Our target is a fumarylacetoacetase-like C-terminal domain-containing protein from Betaproteobacteria: MTVASLPVAGTVYGVVMNDRVSVERLGAAAAEAPYKGAPKAPVLYIKPANTLVGEGAAVRLPAGEARVEVAATVGIVIGAPAARRTPADALETVAGYLLVADLSLPHASYYRPAIREKCFDSACPVAARVVPAAEAGSLARLTLRTAFDGLPVAERTLADLLRDVPQLIADVSEFMTLQTGDVLLVGVEYQSPQAAPGTQVHIAGGALGALTFSIAEETR

We start from this 67-residue minibinder: GEKISREEYRRLFRYWEEFLKRYSYDDRNAQILIDLFDENMYYDEDGFPYIDKDISLEEFIERLESR

The binder's first helix lies across the target's Thr11, Tyr13 and Leu44 to Ile46 and reaches Phe175. Its second helix and the adjoining loop and strand meet the target's stretch from Tyr111 to Asp121. All structures here are computed, as is every verdict on whether binding rises, falls or holds; nothing is measured. We compare each mutant with the reference, meaning the best design so far.

We begin with R6E. The binder's Arg6 rests on the target's Phe175 and hydrogen-bonds to the backbone of Glu174, close to the like-charged Arg84. Predicted binding is reduced, and the model cannot place the mutant reliably. Glutamate might suit Arg84, but it cannot donate that hydrogen bond and probably repels Glu174.

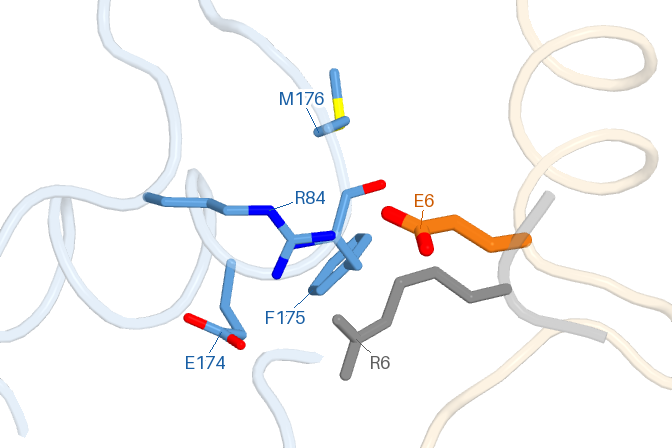
R6E near Arg84, Glu174 and Phe175, with the old side chain gray, the new one orange and target residues blue. The close-ups each come from a single predicted structure, whose polar contacts are dashed; the text counts only contacts that most of the models share.

Next is F37V, in the second helix, where the binder's Phe37 leans on the target's Ile115. Predicted binding is essentially unchanged, so we keep the reference. Valine touches both Pro113 and Ile115, suggesting that a smaller hydrophobic side chain is enough here.

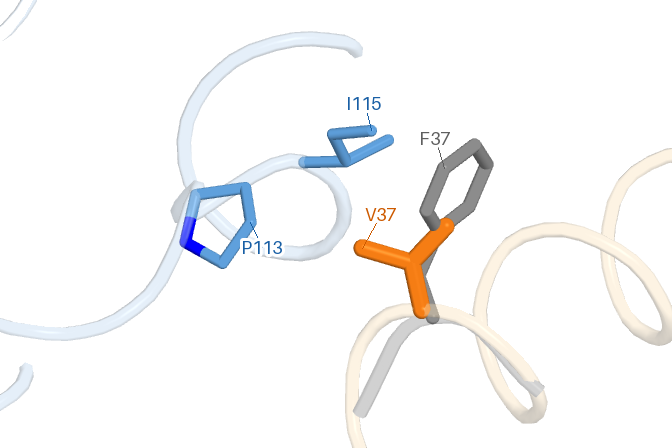
F37V with the target's Pro113 and Ile115.

Y25F removes a hydroxyl from a binder loop. Tyr25 nestles among the target's Pro62, Arg116, Cys119 and Phe120 and hydrogen-bonds to the Arg116 backbone. The mutant is less likely to bind, by the model, and has no dependable pose. The ring alone seems insufficient, perhaps because this site needs a polar group too.

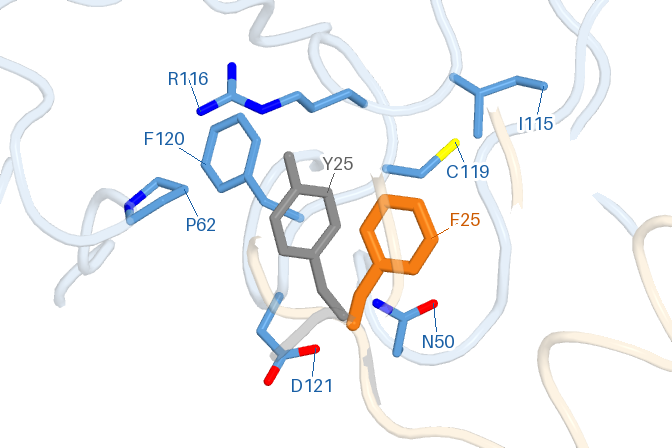
Y25F among the target's Pro62, Arg116, Cys119 and Phe120.

Now we combine Y25E, D38E and E39D. Besides that same tyrosine, these replace the binder's Asp38, whose backbone bonds to the target's Arg112, and Glu39, which only grazes Arg112. Predicted binding stays about level, and none is kept. Glu25 touches the target's Phe120, bonds to the Asp121 backbone despite their like charges, and forms a salt bridge with Arg220. Glu38 sits near the target's acidic Glu117, and Asp39 makes no lasting contact. Gains may offset losses, but we cannot separate them.

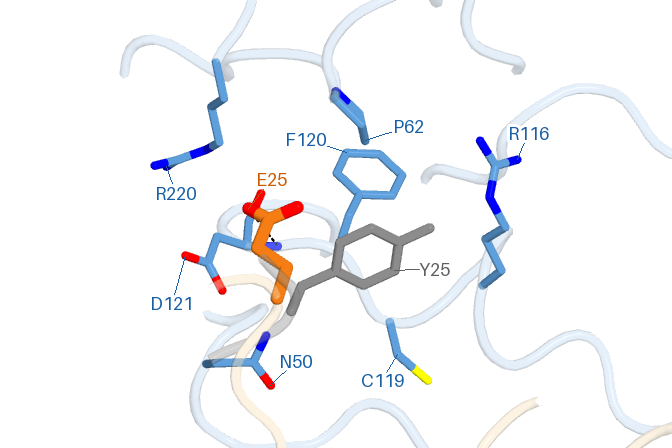
Y25E with the target's Phe120, Asp121 and Arg220.

D38Y puts an aromatic ring on the binder residue whose backbone bonds to the target's Arg112. It is predicted to diminish binding. No trustworthy pose emerges, so we can only suspect that the ring is too bulky or the acid is missed.

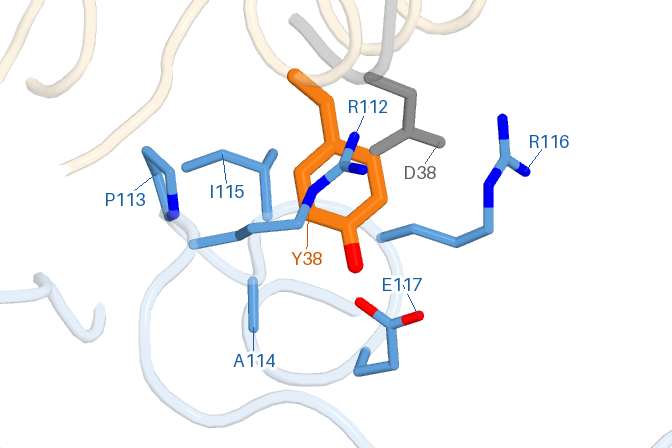
D38Y laid onto the earlier design's pose, beside target residues Arg112 to Glu117.

With E45L we move to a binder loop, where Glu45 brushes the target between Pro34 and Lys40. Predicted binding is about the same, and the reference stands. Leucine lies against the target's Tyr35 and makes a backbone hydrogen bond with Lys40, but these contacts appear too peripheral to matter much.

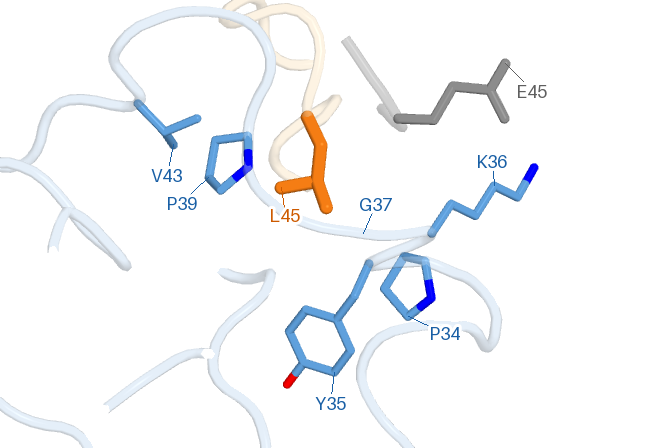
E45L near the target's Pro34, Tyr35 and Lys36.

E17A shortens a side chain on the binder's first helix. Glu17 touches the target's Thr11 and hydrogen-bonds to it. Predicted binding is reduced, and the pose becomes uncertain. Alanine cannot make that bond, which probably helps hold the helix in place.

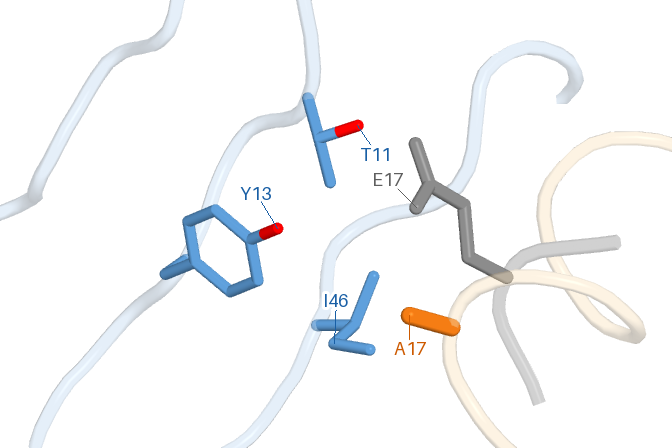
E17A with the target's Thr11, Tyr13 and Ile46.

Consider S24G, just before the binder's Tyr25. Ser24 has only a glancing contact with the target's Asp121. Predicted binding is improved, and this mutant becomes the reference. Glycine makes no steady contact, so the interface offers no explanation; it may let the loop adopt a shape that serine disfavors.

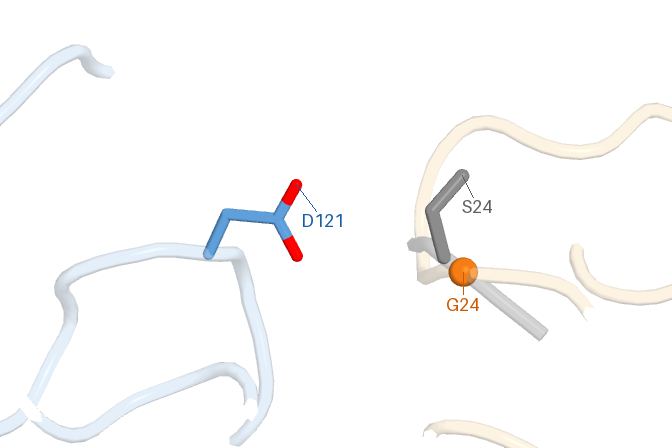
S24G beside the target's Asp121.

Now take D38T. In this reference, the binder's Asp38 forms a salt bridge with the target's Arg116 as well as its backbone bond to Arg112. By the model, the mutant is less likely to bind. Threonine merely skims Arg112 and Pro113, and losing the charge pair is a plausible cause.

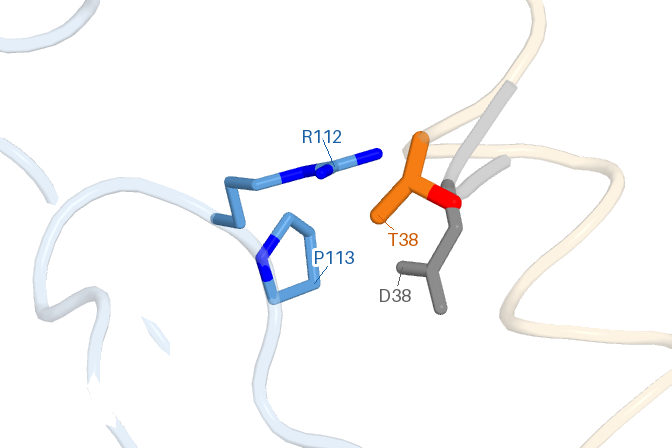
D38T near the target's Arg112 and Pro113, with the old binder laid onto the new pose.

The next mutant combines F13L, M41T and Y43F. The binder's Phe13 covers the target's Tyr13 and Leu44 to Ile46, while Met41 hardly reaches Arg112. The binder's Tyr43 lies against the target's Val43 and Tyr111 to Pro113, pairs backbones with Tyr111, and hydrogen-bonds to the Leu44 backbone. Predicted binding is greatly improved, and all three enter the reference.

Leu13 still covers the target's Leu44 to Ile46. Thr41 rests on Pro113 and bonds through its backbone to Arg112. Phe43 keeps the packing and backbone pairing, loses the Leu44 bond and gains a backbone bond to Tyr35. The binder's Asp38 also trades its salt bridge for a bond to the target's Ile115 backbone. The surfaces may fit more closely, though this mutant alone cannot assign the credit.

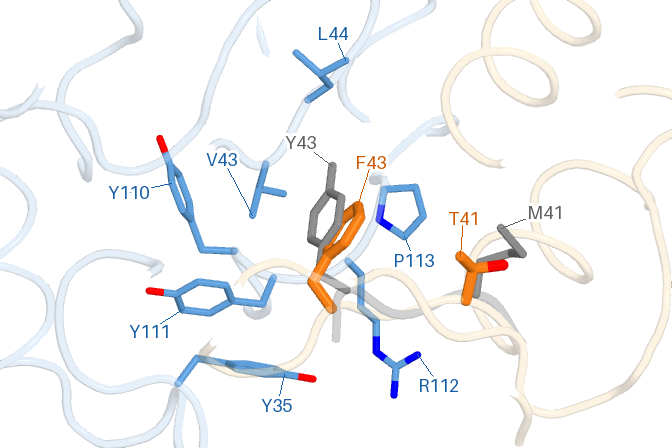
Y43F and M41T with the target's Tyr35, Val43, Leu44 and Tyr111 to Pro113.

T41I replaces the binder's new threonine, which contacts the target's Arg112 and Pro113. This is predicted to diminish binding sharply. Isoleucine holds neither contact, although the binder's Trp16 picks up the target's Tyr45, Ile46 and Pro113. I infer that a larger, nonpolar side chain unsettles this strand and shifts the binder.

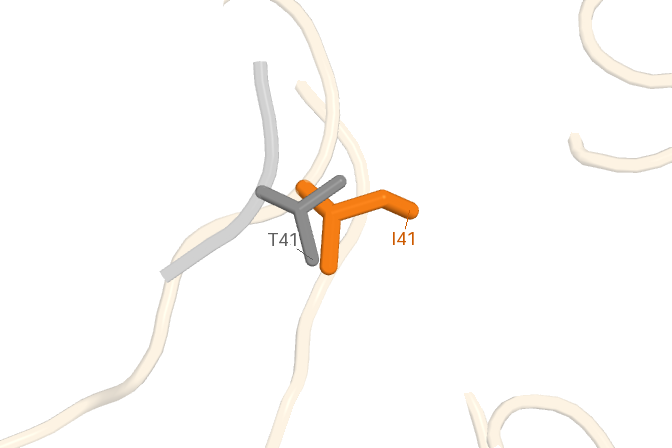
T41I, with the old binder laid onto the new pose and no target residue close enough to draw.

R67F changes the binder's C-terminal residue, which has no steady contact with the target. The replacement is predicted to boost binding, and we carry it forward. Phenylalanine makes no steady contact either. The binder's Glu17 now touches the target's Ile46, but the contacts do not explain how this distant change helps.

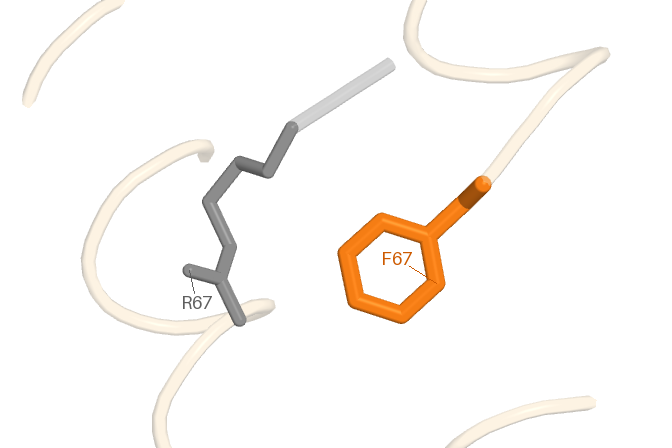
R67F, with the old binder laid onto the new pose and no target residue near enough to show.

With Y25D we revisit the binder tyrosine that sits among the target's Pro62, Arg116, Cys119 and Phe120. Predicted binding is reduced. Aspartate keeps Phe120, bonds with Asp121 despite their shared charge, and pairs with Arg220, but loses the rest of the pocket. Glutamate made similar contacts at no net cost, though it is longer and came with other replacements. Tyrosine's mix of ring and hydroxyl seems the safest fit.

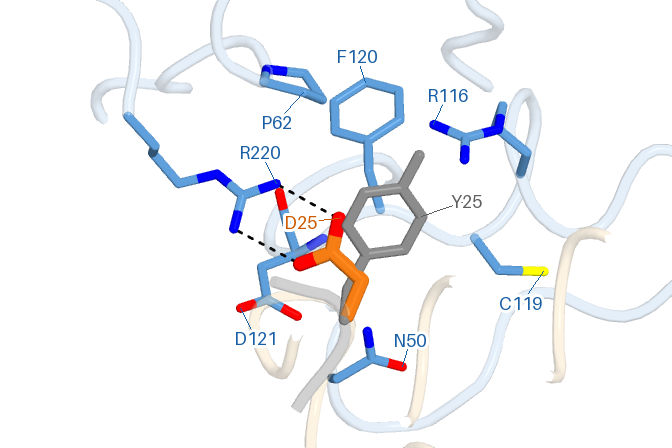
Y25D with the target's Pro62, Arg116, Phe120, Asp121 and Arg220.

Now come W16L, D38L and T41W together. The binder's Trp16 touches the target's Ile115, and Thr41 contacts Arg112 and Pro113. The binder's Asp38 by now hydrogen-bonds to the backbone of the target's Ala114, Ile115 and Arg116. The mutant is far less likely to bind, by the model. Leu16 still reaches Ile115, and Leu38 touches Ile115 and Arg116 without those bonds. Trp41 keeps the Arg112 bond but loses Pro113. The missing hydrogen bonds are a likely contributor, though no replacement is isolated.

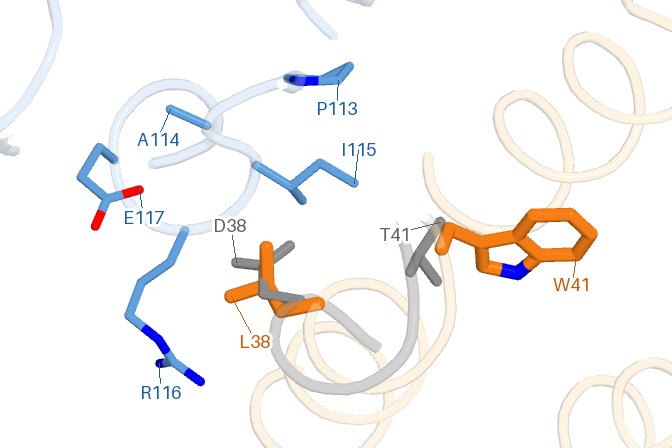
D38L and T41W beside target residues Pro113 to Glu117.

L20F enlarges a residue on the binder's first helix, where Leu20 only lightly meets the target's Pro48, Asn50 and Cys119. Predicted binding is reduced. The ring presses against those residues and Ile115, while the binder's Glu17 loses the target's Ile46. The added bulk may nudge the helix aside, so more contact need not mean a better fit.

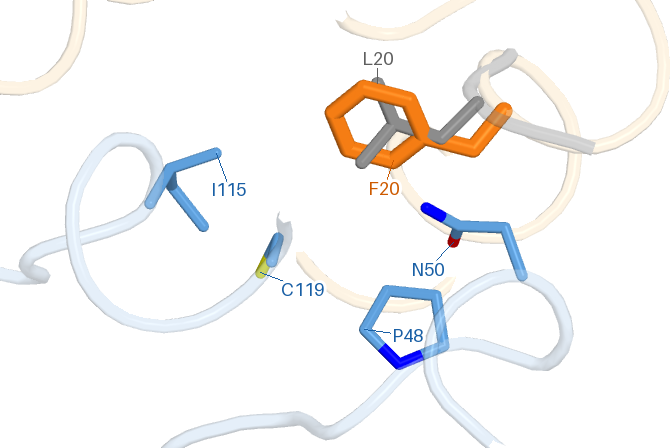
L20F among the target's Pro48, Asn50, Ile115 and Cys119.

We return to D38T, this time with the binder's Asp38 bonded to the target's backbone from Ala114 to Arg116. The replacement is predicted to diminish binding again. Threonine makes only a backbone bond to Arg112. A carboxylate can accept hydrogen bonds from several backbone amides at once, which threonine probably cannot match.

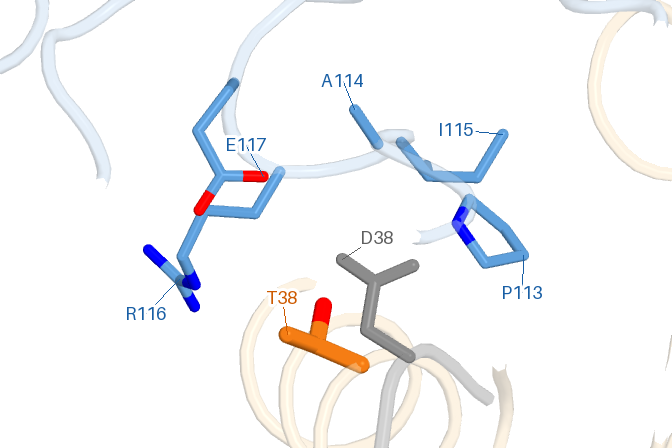
D38T beside the target's Ala114, Ile115 and Arg116.

R10A trims the binder's Arg10, which stretches over the target's Tyr13, Leu44 and Met176. Predicted binding is practically unchanged, and we leave the reference alone. Alanine retains only Met176, and the binder's Arg14 moves its hydrogen bond from the target's Thr11 to Tyr13. The long side chain appears dispensable, perhaps because its neighbor adjusts.

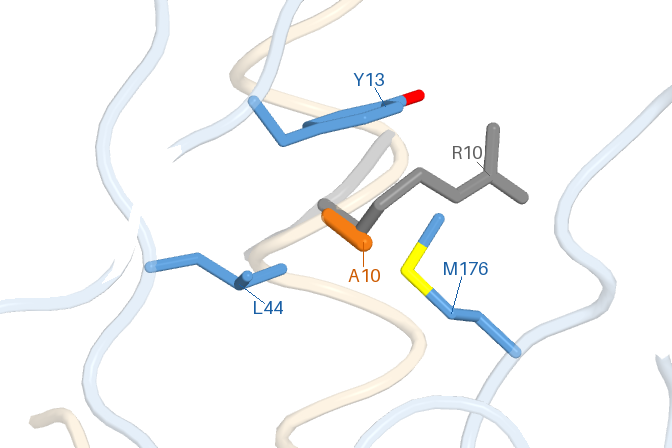
R10A with the target's Tyr13, Leu44 and Met176.

F43Y restores a hydroxyl to the binder's Phe43, which lies against the target's Val43 and Tyr111 to Pro113 and pairs backbones with Tyr111. Predicted binding is greatly reduced. Tyrosine keeps those contacts, adds Tyr35 and regains the Leu44 bond. However, the binder's Asp38 loses its bond to the target's Ala114, and Glu39 and Thr41 lose theirs to Arg112. Accommodating the hydroxyl seems to disturb the whole segment, which suggests that Y43F contributed to the earlier gain.

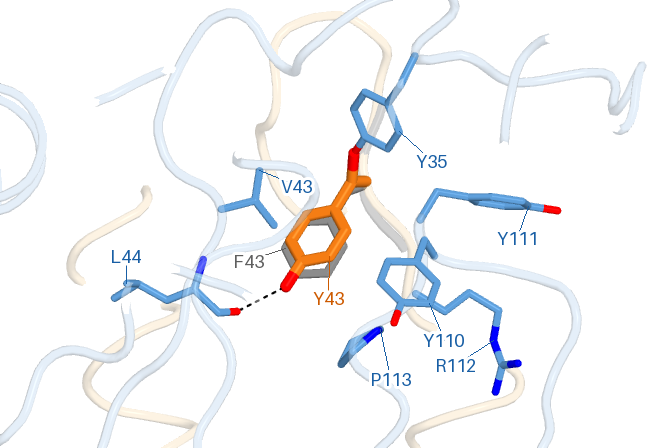
F43Y with the target's Tyr35, Val43, Leu44 and Tyr111 to Pro113.

The best design therefore carries F13L, S24G, M41T, Y43F and R67F. Its modelled interface is confident, and its predicted binding is greatly improved over the start. Here is its sequence: GEKISREEYRRLLRYWEEFLKRYGYDDRNAQILIDLFDENTYFDEDGFPYIDKDISLEEFIERLESF

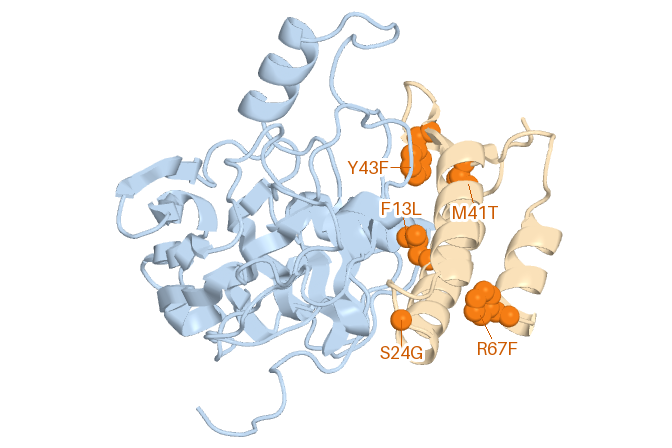
The final complex, with the target pale blue, the binder pale orange and side chains that differ from the start as orange spheres.

So what does this target want? Along its Tyr111 to Arg116 stretch, the predictions favor a binder with aspartate at 38 to meet the backbone, a small polar threonine at 41, and phenylalanine at 43. In the binder's loop they favor tyrosine at 25, with glycine before it. On the first helix they favor arginine at 6 near the target's Glu174, glutamate at 17 for Thr11, and a hydrophobic residue at 13, where leucine was only tested in combination. Phenylalanine at 67 is favored for unclear reasons, while binder positions 10, 37 and 45 tolerate the replacements tried.

The predictions argue against an acid at binder position 6, alanine at 17, extra bulk at 20 or 41, phenylalanine or aspartate at 25, an uncharged residue at 38, and a hydroxyl at 43. Above all, they favor side chains that leave the hydrogen bonds along the target's Arg112 to Arg116 undisturbed.